# Minibinder design review: phosphocarrier protein HPr

The target was the bacterial phosphocarrier protein HPr.

Target sequence: MQQNFVRIQNEVGLHARPAAQFVKLAKRFNSKVTVTYNGKIVDAKSLVRLLSIGAGKDAEIEITTDGIDEQEAASSLVGLIQNNFIEK

Starting minibinder: SEEEEIKELKMLNKDQMREKKNILKKYAKFVKGDPELLHAARIAMDLLDFLINEDEDDDEIDEDDKEEIFAFIAEVSILIKKKIKKSKKKKKQ

Folding the sequences together gives this model.
């Protein structure tokens, strides 16, 4: 199980488009992926549930990955957020 | 019913989705006293914007995601309509 804190830096926060990018990436991994913010824990492979946490600009979220590929999942998901949802 | 609302939503083109978003925006004014429903309405509008602006060649969301999105928007629409209908019935009395 991996736990990583990351700050959302994009101007609009975790809106549908950046959240959809996150969910798409998370679904590539076998690990369970959850996001925690303001005491809410949600399945990060569900777009609607991820949006429900209401994480805006500068929100600090915790990404929890638990499974056979948990390290790769954590690195990829943290990297997506740290790159401000900009894909190469 | 929720199933009927979902079927209607799945048939909308992008212009009809914009109209749906505008209707939700108008109705959100009537639920300001219900913060959780207001929050849900804002998420529904955000998801409609996403669907409107999605490129058809973009595989950003799968069919399970689309089903979840339509189900959520349908539920929010039904709850808001019920709240407005209750408000109008109260005014008639």
């Amino acid at each position: 199980m991996q736990q990583n804190f990351v700050r959302i830096q994009n101007e609009v926060g975790l809106h549908a488009r950046p959240a959809a990018q996150f969910v798409k990436l998370a679904k590539r991994f076998n690990s369970k992926v959850t996001v925690t913010y303001n005491g809410k824990i949600v399945d990060a492979k569900s777009l609607v549930r991820l949006l429900s946490i209401g994480a805006g600009k500068d929100a600090e979220i915790e990404i929890t990955t638990d499974g056979i590929d948990e390290q790769e999942a954590a690195s990829s998901l943290v990297g997506l957020i740290q790159n401000n949802f900009i894909e190469k | 019913s929720e199933e009927e609302e979902i079927k209607e939503l799945k048939m909308l083109n992008k212009d009809q989705m914009r109209e749906k978003k505008n209707i939700l925006k108008k109705y959100a004014k009537f639920v300001k006293g219900d913060p959780e429903l207001l929050h849900a309405a804002r998420i529904a509008m955000d998801l409609l914007d996403f669907l409107i602006n999605e490129d058809e060649d973009d595989d950003e969301i799968d069919e399970d995601d689309k089903e979840e999105i339509f189900a959520f928007i349908a539920e929010v629409s039904i709850l808001i309509k019920k709240k407005i209908k209750k408000s109008k019935k109260k005014k008639k009395q």

All structures and binding outcomes here were computed, not measured.

## Helices 3 and 4 and their connecting loop

The first variant, L47M/E60L/I69R, ranked far lower than the starting design, which served as the reference. In that design, binder Leu47 on helix 3 lay against target Leu47 and Leu51, and binder Ile69 on helix 4 also met target Leu47. Binder Glu60, in the loop, only grazed the target. The variant could not be placed reliably. A charged arginine beside a hydrophobic patch was a plausible cause, though the mutations were not separated here.

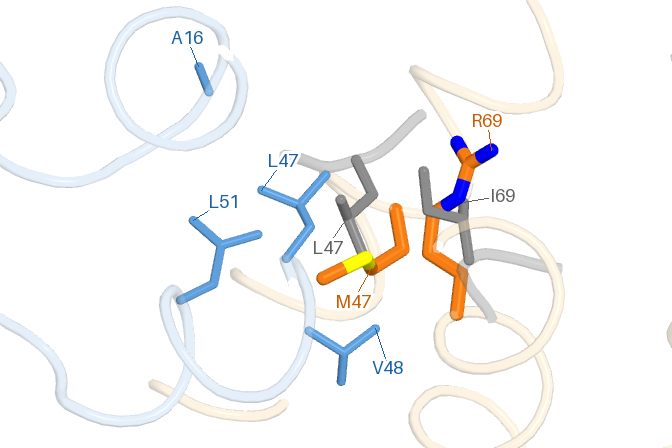
L47M and I69R near target Ala16, Leu47, Val48 and Leu51, with old side chains in gray, new ones in orange and target residues in blue. Dashes in these pictures mark polar contacts in a single prediction; a bond that most other predictions lack is treated as absent in the text.

D59P left computed binding essentially unchanged. Aspartate and proline at this binder loop position both just brushed target Lys24, suggesting that the loop could give up a charge and accept a stiffer backbone. The mutation was not kept.

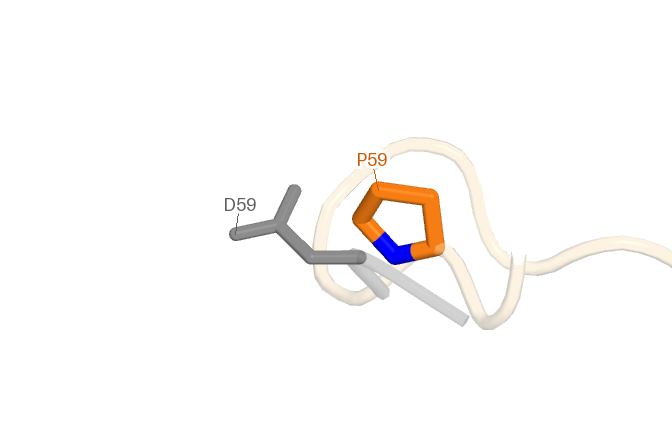
D59P, with no target residue near enough to be drawn.

With D65Y, computed binding went down sharply. Binder Asp65 on helix 4 had formed a salt bridge with target Lys27. The tyrosine instead rested against target Ala20, Val23 and Leu47 and hydrogen-bonded to the Ala20 backbone. These new contacts apparently could not make up for losing the polar link to Lys27, or for the cost of fitting in a large ring.

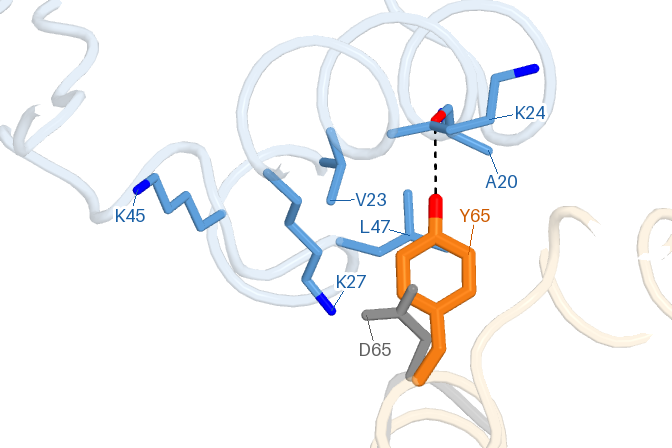
D65Y among target Ala20, Val23, Lys24, Lys27 and Leu47.

D59A/I61V/E68Y underperformed badly in silico. Binder Asp59 and Ile61 had made only glancing contacts from the loop, whereas Glu68 on helix 4 had hydrogen-bonded to target Ser46 and leaned on target Val48. No dependable complex emerged. Replacing a good hydrogen-bond acceptor with a bulky aromatic at position 68 seemed the likeliest cause, but the loop mutations could have contributed.

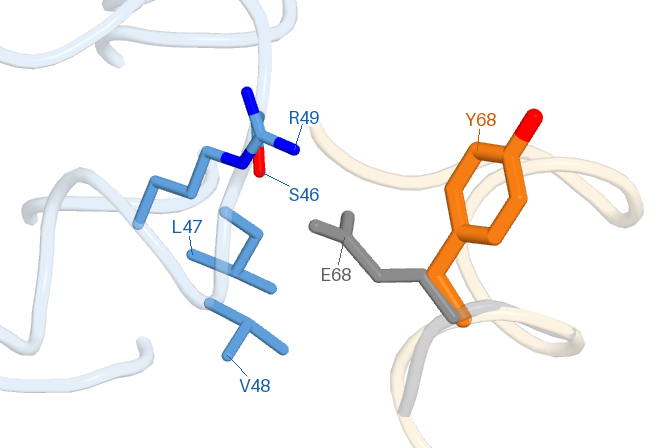
E68Y, with the variant laid onto the earlier design's pose, beside target Ser46, Leu47, Val48 and Arg49.

## The His15 region and the hydrophobic patch

D46N was predicted to impair binding. Binder Asp46 on helix 3 had nestled against target His15 and Ala16, hydrogen-bonding to the histidine and to the Ala16 backbone. Asparagine kept the His15 interactions but lost those with Ala16, and a new salt bridge from binder Glu60 to target Arg17 did not compensate. Ala16 begins a target helix, where exposed backbone NH groups typically welcome an acceptor, so the lost hydrogen bond probably mattered.

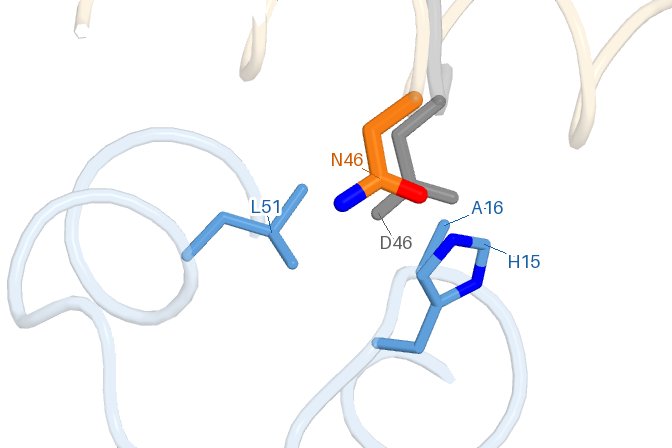
D46N next to target His15, Ala16 and Leu51.

The predicted effect of I43Y/N53E/D65Q was strongly negative. Binder Ile43 had fitted against target Leu51 and Ser52, binder Asn53 had skimmed target Arg17, and binder Asp65 had paired with target Lys27. The variant's position on HPr was too uncertain for its contacts to be read. Tyrosine may have been too large for the isoleucine's place on helix 3, although no mutation could be blamed individually.

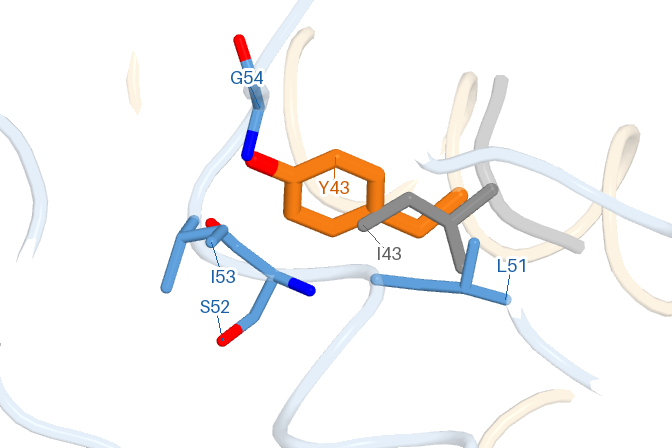
I43Y facing target Leu51, Ser52, Ile53 and Gly54.

I61V/D65R/E68K ranked far below the reference. Besides shortening the lightly engaged Ile61, it reversed two charges on binder helix 4, and no trustworthy binding mode was found. Binder Arg65 would be expected to repel target Lys27, while binder Lys68 could not accept a hydrogen bond from target Ser46 as glutamate can. Either might have unseated the helix.

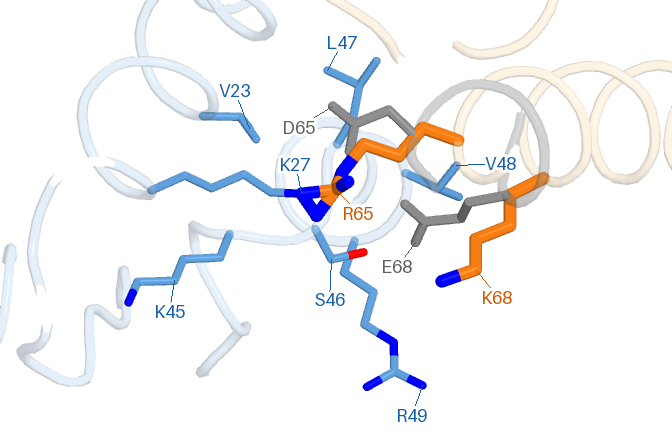
E68K and D65R opposite target Lys27, Lys45, Ser46, Val48 and Arg49.

L47V/I61L/I69V performed on a par with the reference in silico. The shorter valines at binder positions 47 and 69 retained only faint contact with the target's Leu47, Val48 and Leu51 patch, while binder Leu61 now sat against target Leu47. The binder loop also gained a backbone hydrogen bond from Asp58 to target Lys24 and a salt bridge from Asp59 to target Arg17. Gains and losses may have cancelled, with the patch still facing aliphatic side chains. The starting design remained the reference.

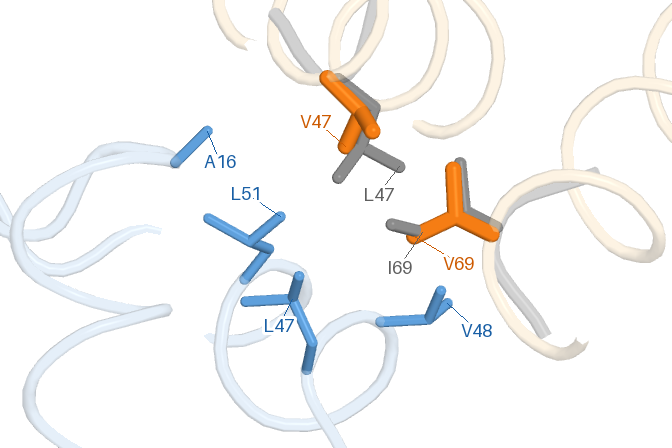
L47V and I69V over target Ala16, Leu47, Val48 and Leu51.

## The Arg17–Lys24 face and neighboring sites

E60D made no appreciable difference to predicted binding. Binder Glu60 had hovered at the edge of target Arg17, Ala20, Gln21 and Lys24. Aspartate formed salt bridges with Arg17 and Lys24, and binder Asp58 also paired with Arg17. However, Asp60 came close to the like-charged target Glu87. That repulsion, or the modest worth of salt bridges exposed to water, could explain the lack of benefit.

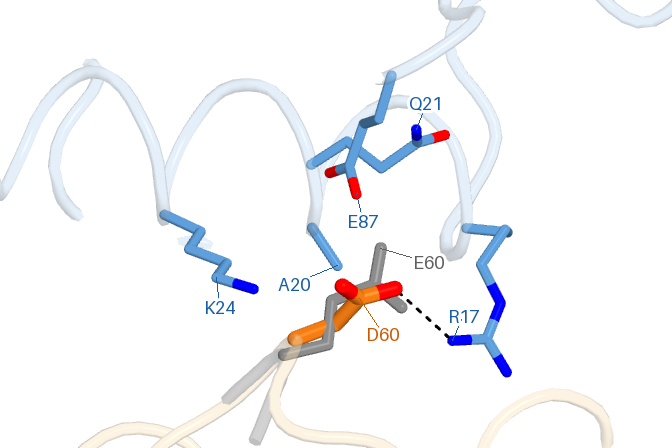
E60D amid target Arg17, Ala20, Gln21, Lys24 and Glu87.

Computed binding fell steeply with D46G/L47H/E68Q, which yielded no reliable arrangement on the target. Glycine removed the binder side chain that had engaged target His15 and Ala16. Histidine put a polar ring where binder Leu47 had met the target's leucines, and glutamine neutralized the partner of target Ser46. With all three sites altered, their shares of the loss were unknown.

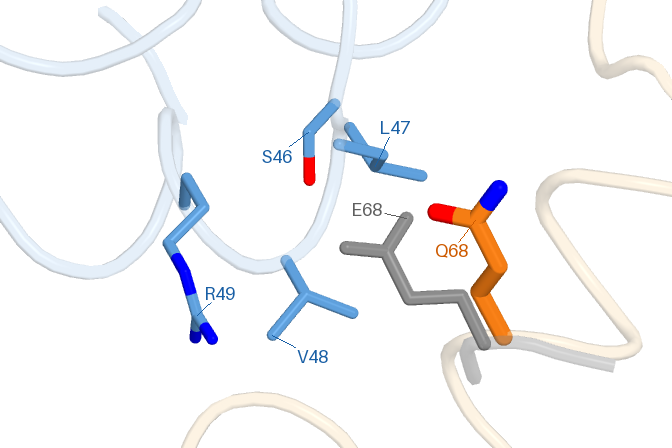
E68Q alongside target Ser46, Leu47, Val48 and Arg49.

D58T ranked level with the reference. Binder Asp58 had only fleetingly approached target Arg17, and threonine made no lasting contact with HPr. This loop side chain appeared to contribute little.

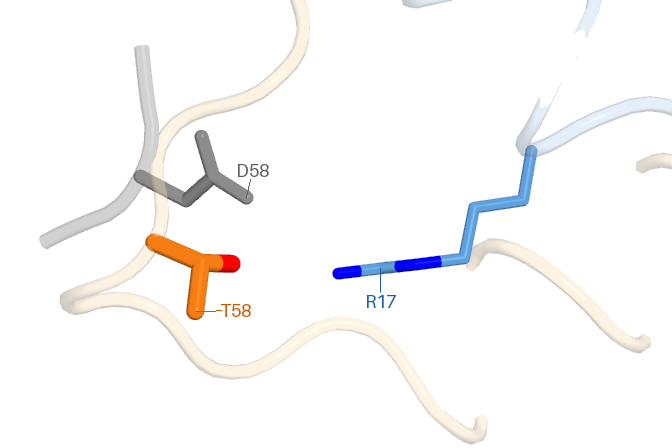
D58T shown with target Arg17.

E60L was predicted to improve binding, and the variant became the new reference. Where binder Glu60 had merely skirted the target helix, leucine settled against target Arg17 and Gln21, and binder Asp58 gained a salt bridge to Arg17. That bridge had also appeared with E60D, to no net benefit, so the gain more likely came from leucine covering the nonpolar stems of these polar side chains. The result also pointed to L47M, I69R or both as the trouble in the first variant, which had included E60L.

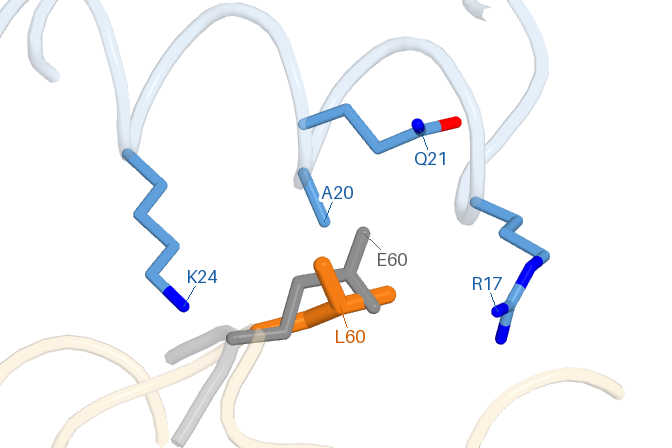
E60L beside target Arg17, Ala20, Gln21 and Lys24.

## Polar contacts at His15, Ser52 and Lys27

Added to the Leu60 reference, N13S/D46Q/I84A had a neutral predicted effect and was not retained. Binder positions 13 and 84 had no stable target contact before or after. In this reference, binder Asp46 touched target His15 and Ala16 and hydrogen-bonded to the Ala16 backbone. Glutamine gave up the close fit against Ala16 but preserved that bond and made one to His15. Being longer than asparagine, it may have reached the backbone more easily, which suggested that the bond mattered more than the charge.

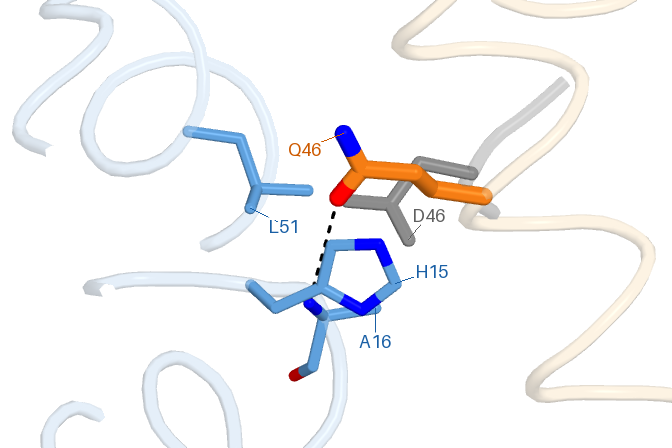
D46Q near target His15, Ala16 and Leu51.

H39V/D59W/I69W underperformed by a wide margin in silico. Binder His39 on helix 3 had hydrogen-bonded to the backbone of target Ser52, and valine lost touch with the target. Binder Trp59 kept a backbone hydrogen bond to target Lys24 and also lay along that residue, while binder Trp69 met target Leu47 as isoleucine had.

Other contacts shifted too. Binder Asp46 let go of target Ala16, binder Leu47 traded target Leu51 for Val48, binder Phe50 reached target Leu47, and binder Asp57 paired with target Arg17. Helix 3 seemed to have slipped, perhaps through loss of the histidine or the bulk of the tryptophans.

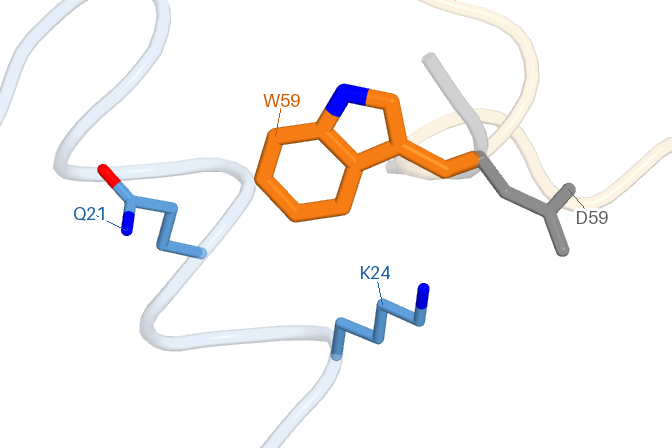
D59W next to target Gln21 and Lys24.

N53S/D59P/D65T outperformed the reference in silico, and all three mutations were carried forward with E60L. Binder position 53 had no persistent contact in either form. At binder position 59, proline lost the backbone hydrogen bond to target Lys24, and the bridge between binder Asp58 and target Arg17 also disappeared. Binder Thr65 replaced the salt bridge to target Lys27 with a hydrogen bond and added contact with target Leu47.

Threonine's hydroxyl and methyl groups plausibly suited this border between charged and hydrophobic surface, and unlike tyrosine it kept hold of Lys27. D59P had been neutral on the starting design, but D65T was never tried alone, so the gain belonged to the combination.

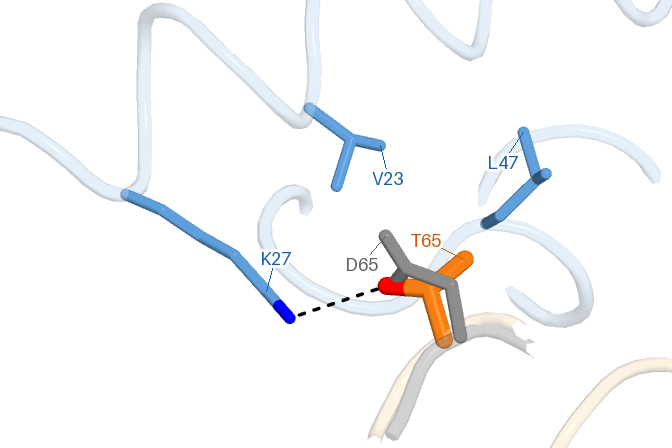
D65T with target Val23, Lys27 and Leu47.

D46Q/F50L/K88L ranked about the same as this new reference and was not adopted. Binder Gln46 again held the hydrogen bonds to target His15 and the Ala16 backbone. Binder Phe50 on helix 3 had covered target Ala16, Arg17 and Ala20, and the smaller leucine still covered Arg17 and Ala20, which was apparently enough. Binder position 88 made no sustained contact either way.

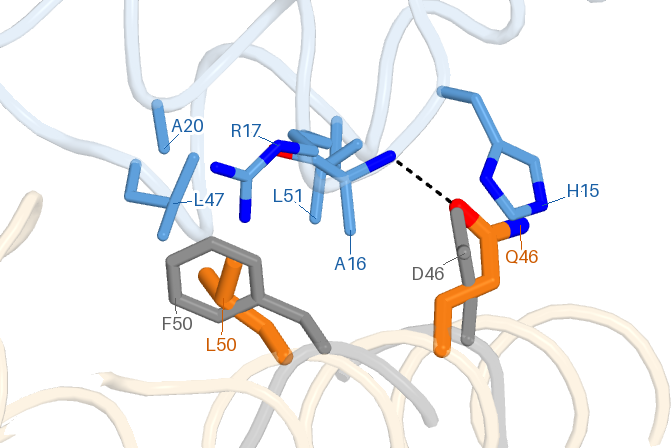
D46Q and F50L facing target His15, Ala16, Arg17, Ala20, Leu47 and Leu51.

## The interface as a whole

The best design carried N53S/D59P/E60L/D65T. It ranked far higher than the starting design, and its interface was modeled with confidence.

Final sequence: SEEEEIKELKMLNKDQMREKKNILKKYAKFVKGDPELLHAARIAMDLLDFLISEDEDDPLIDEDTKEEIFAFIAEVSILIKKKIKKSKKKKKQ

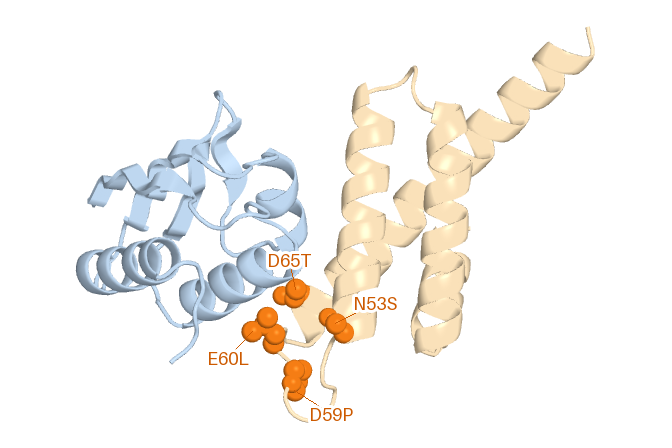
The whole final complex, with HPr in pale blue, the binder in pale orange and the side chains that differ from the start as orange spheres.

The predictions favored a nonpolar center, with binder Ile43, Leu47, Ile69 and Phe72 covering target Leu47, Val48 and Leu51, and phenylalanine or leucine at binder position 50 over target Arg17 and Ala20. Valines at binder positions 47 and 69 were tolerated alongside Leu61. The clearest single predicted gain was leucine at binder position 60, where added salt bridges had brought none.

Around that center, the models favored well-placed polar groups: binder His39 at the target Ser52 backbone, aspartate or glutamine at binder position 46 for target His15 and Ala16, and binder Glu68 at target Ser46. Target Lys27 was best served by binder Asp62 together with a small polar residue at position 65, threonine in the best design.

The predictions argued against asparagine at binder position 46 and tyrosine at 65. Less certainly, since these mutations came in combinations, they also disfavored positive charges at binder positions 65, 68 and 69, large aromatics at 43, 68 and 69, a polar ring at 47, and removal of His39.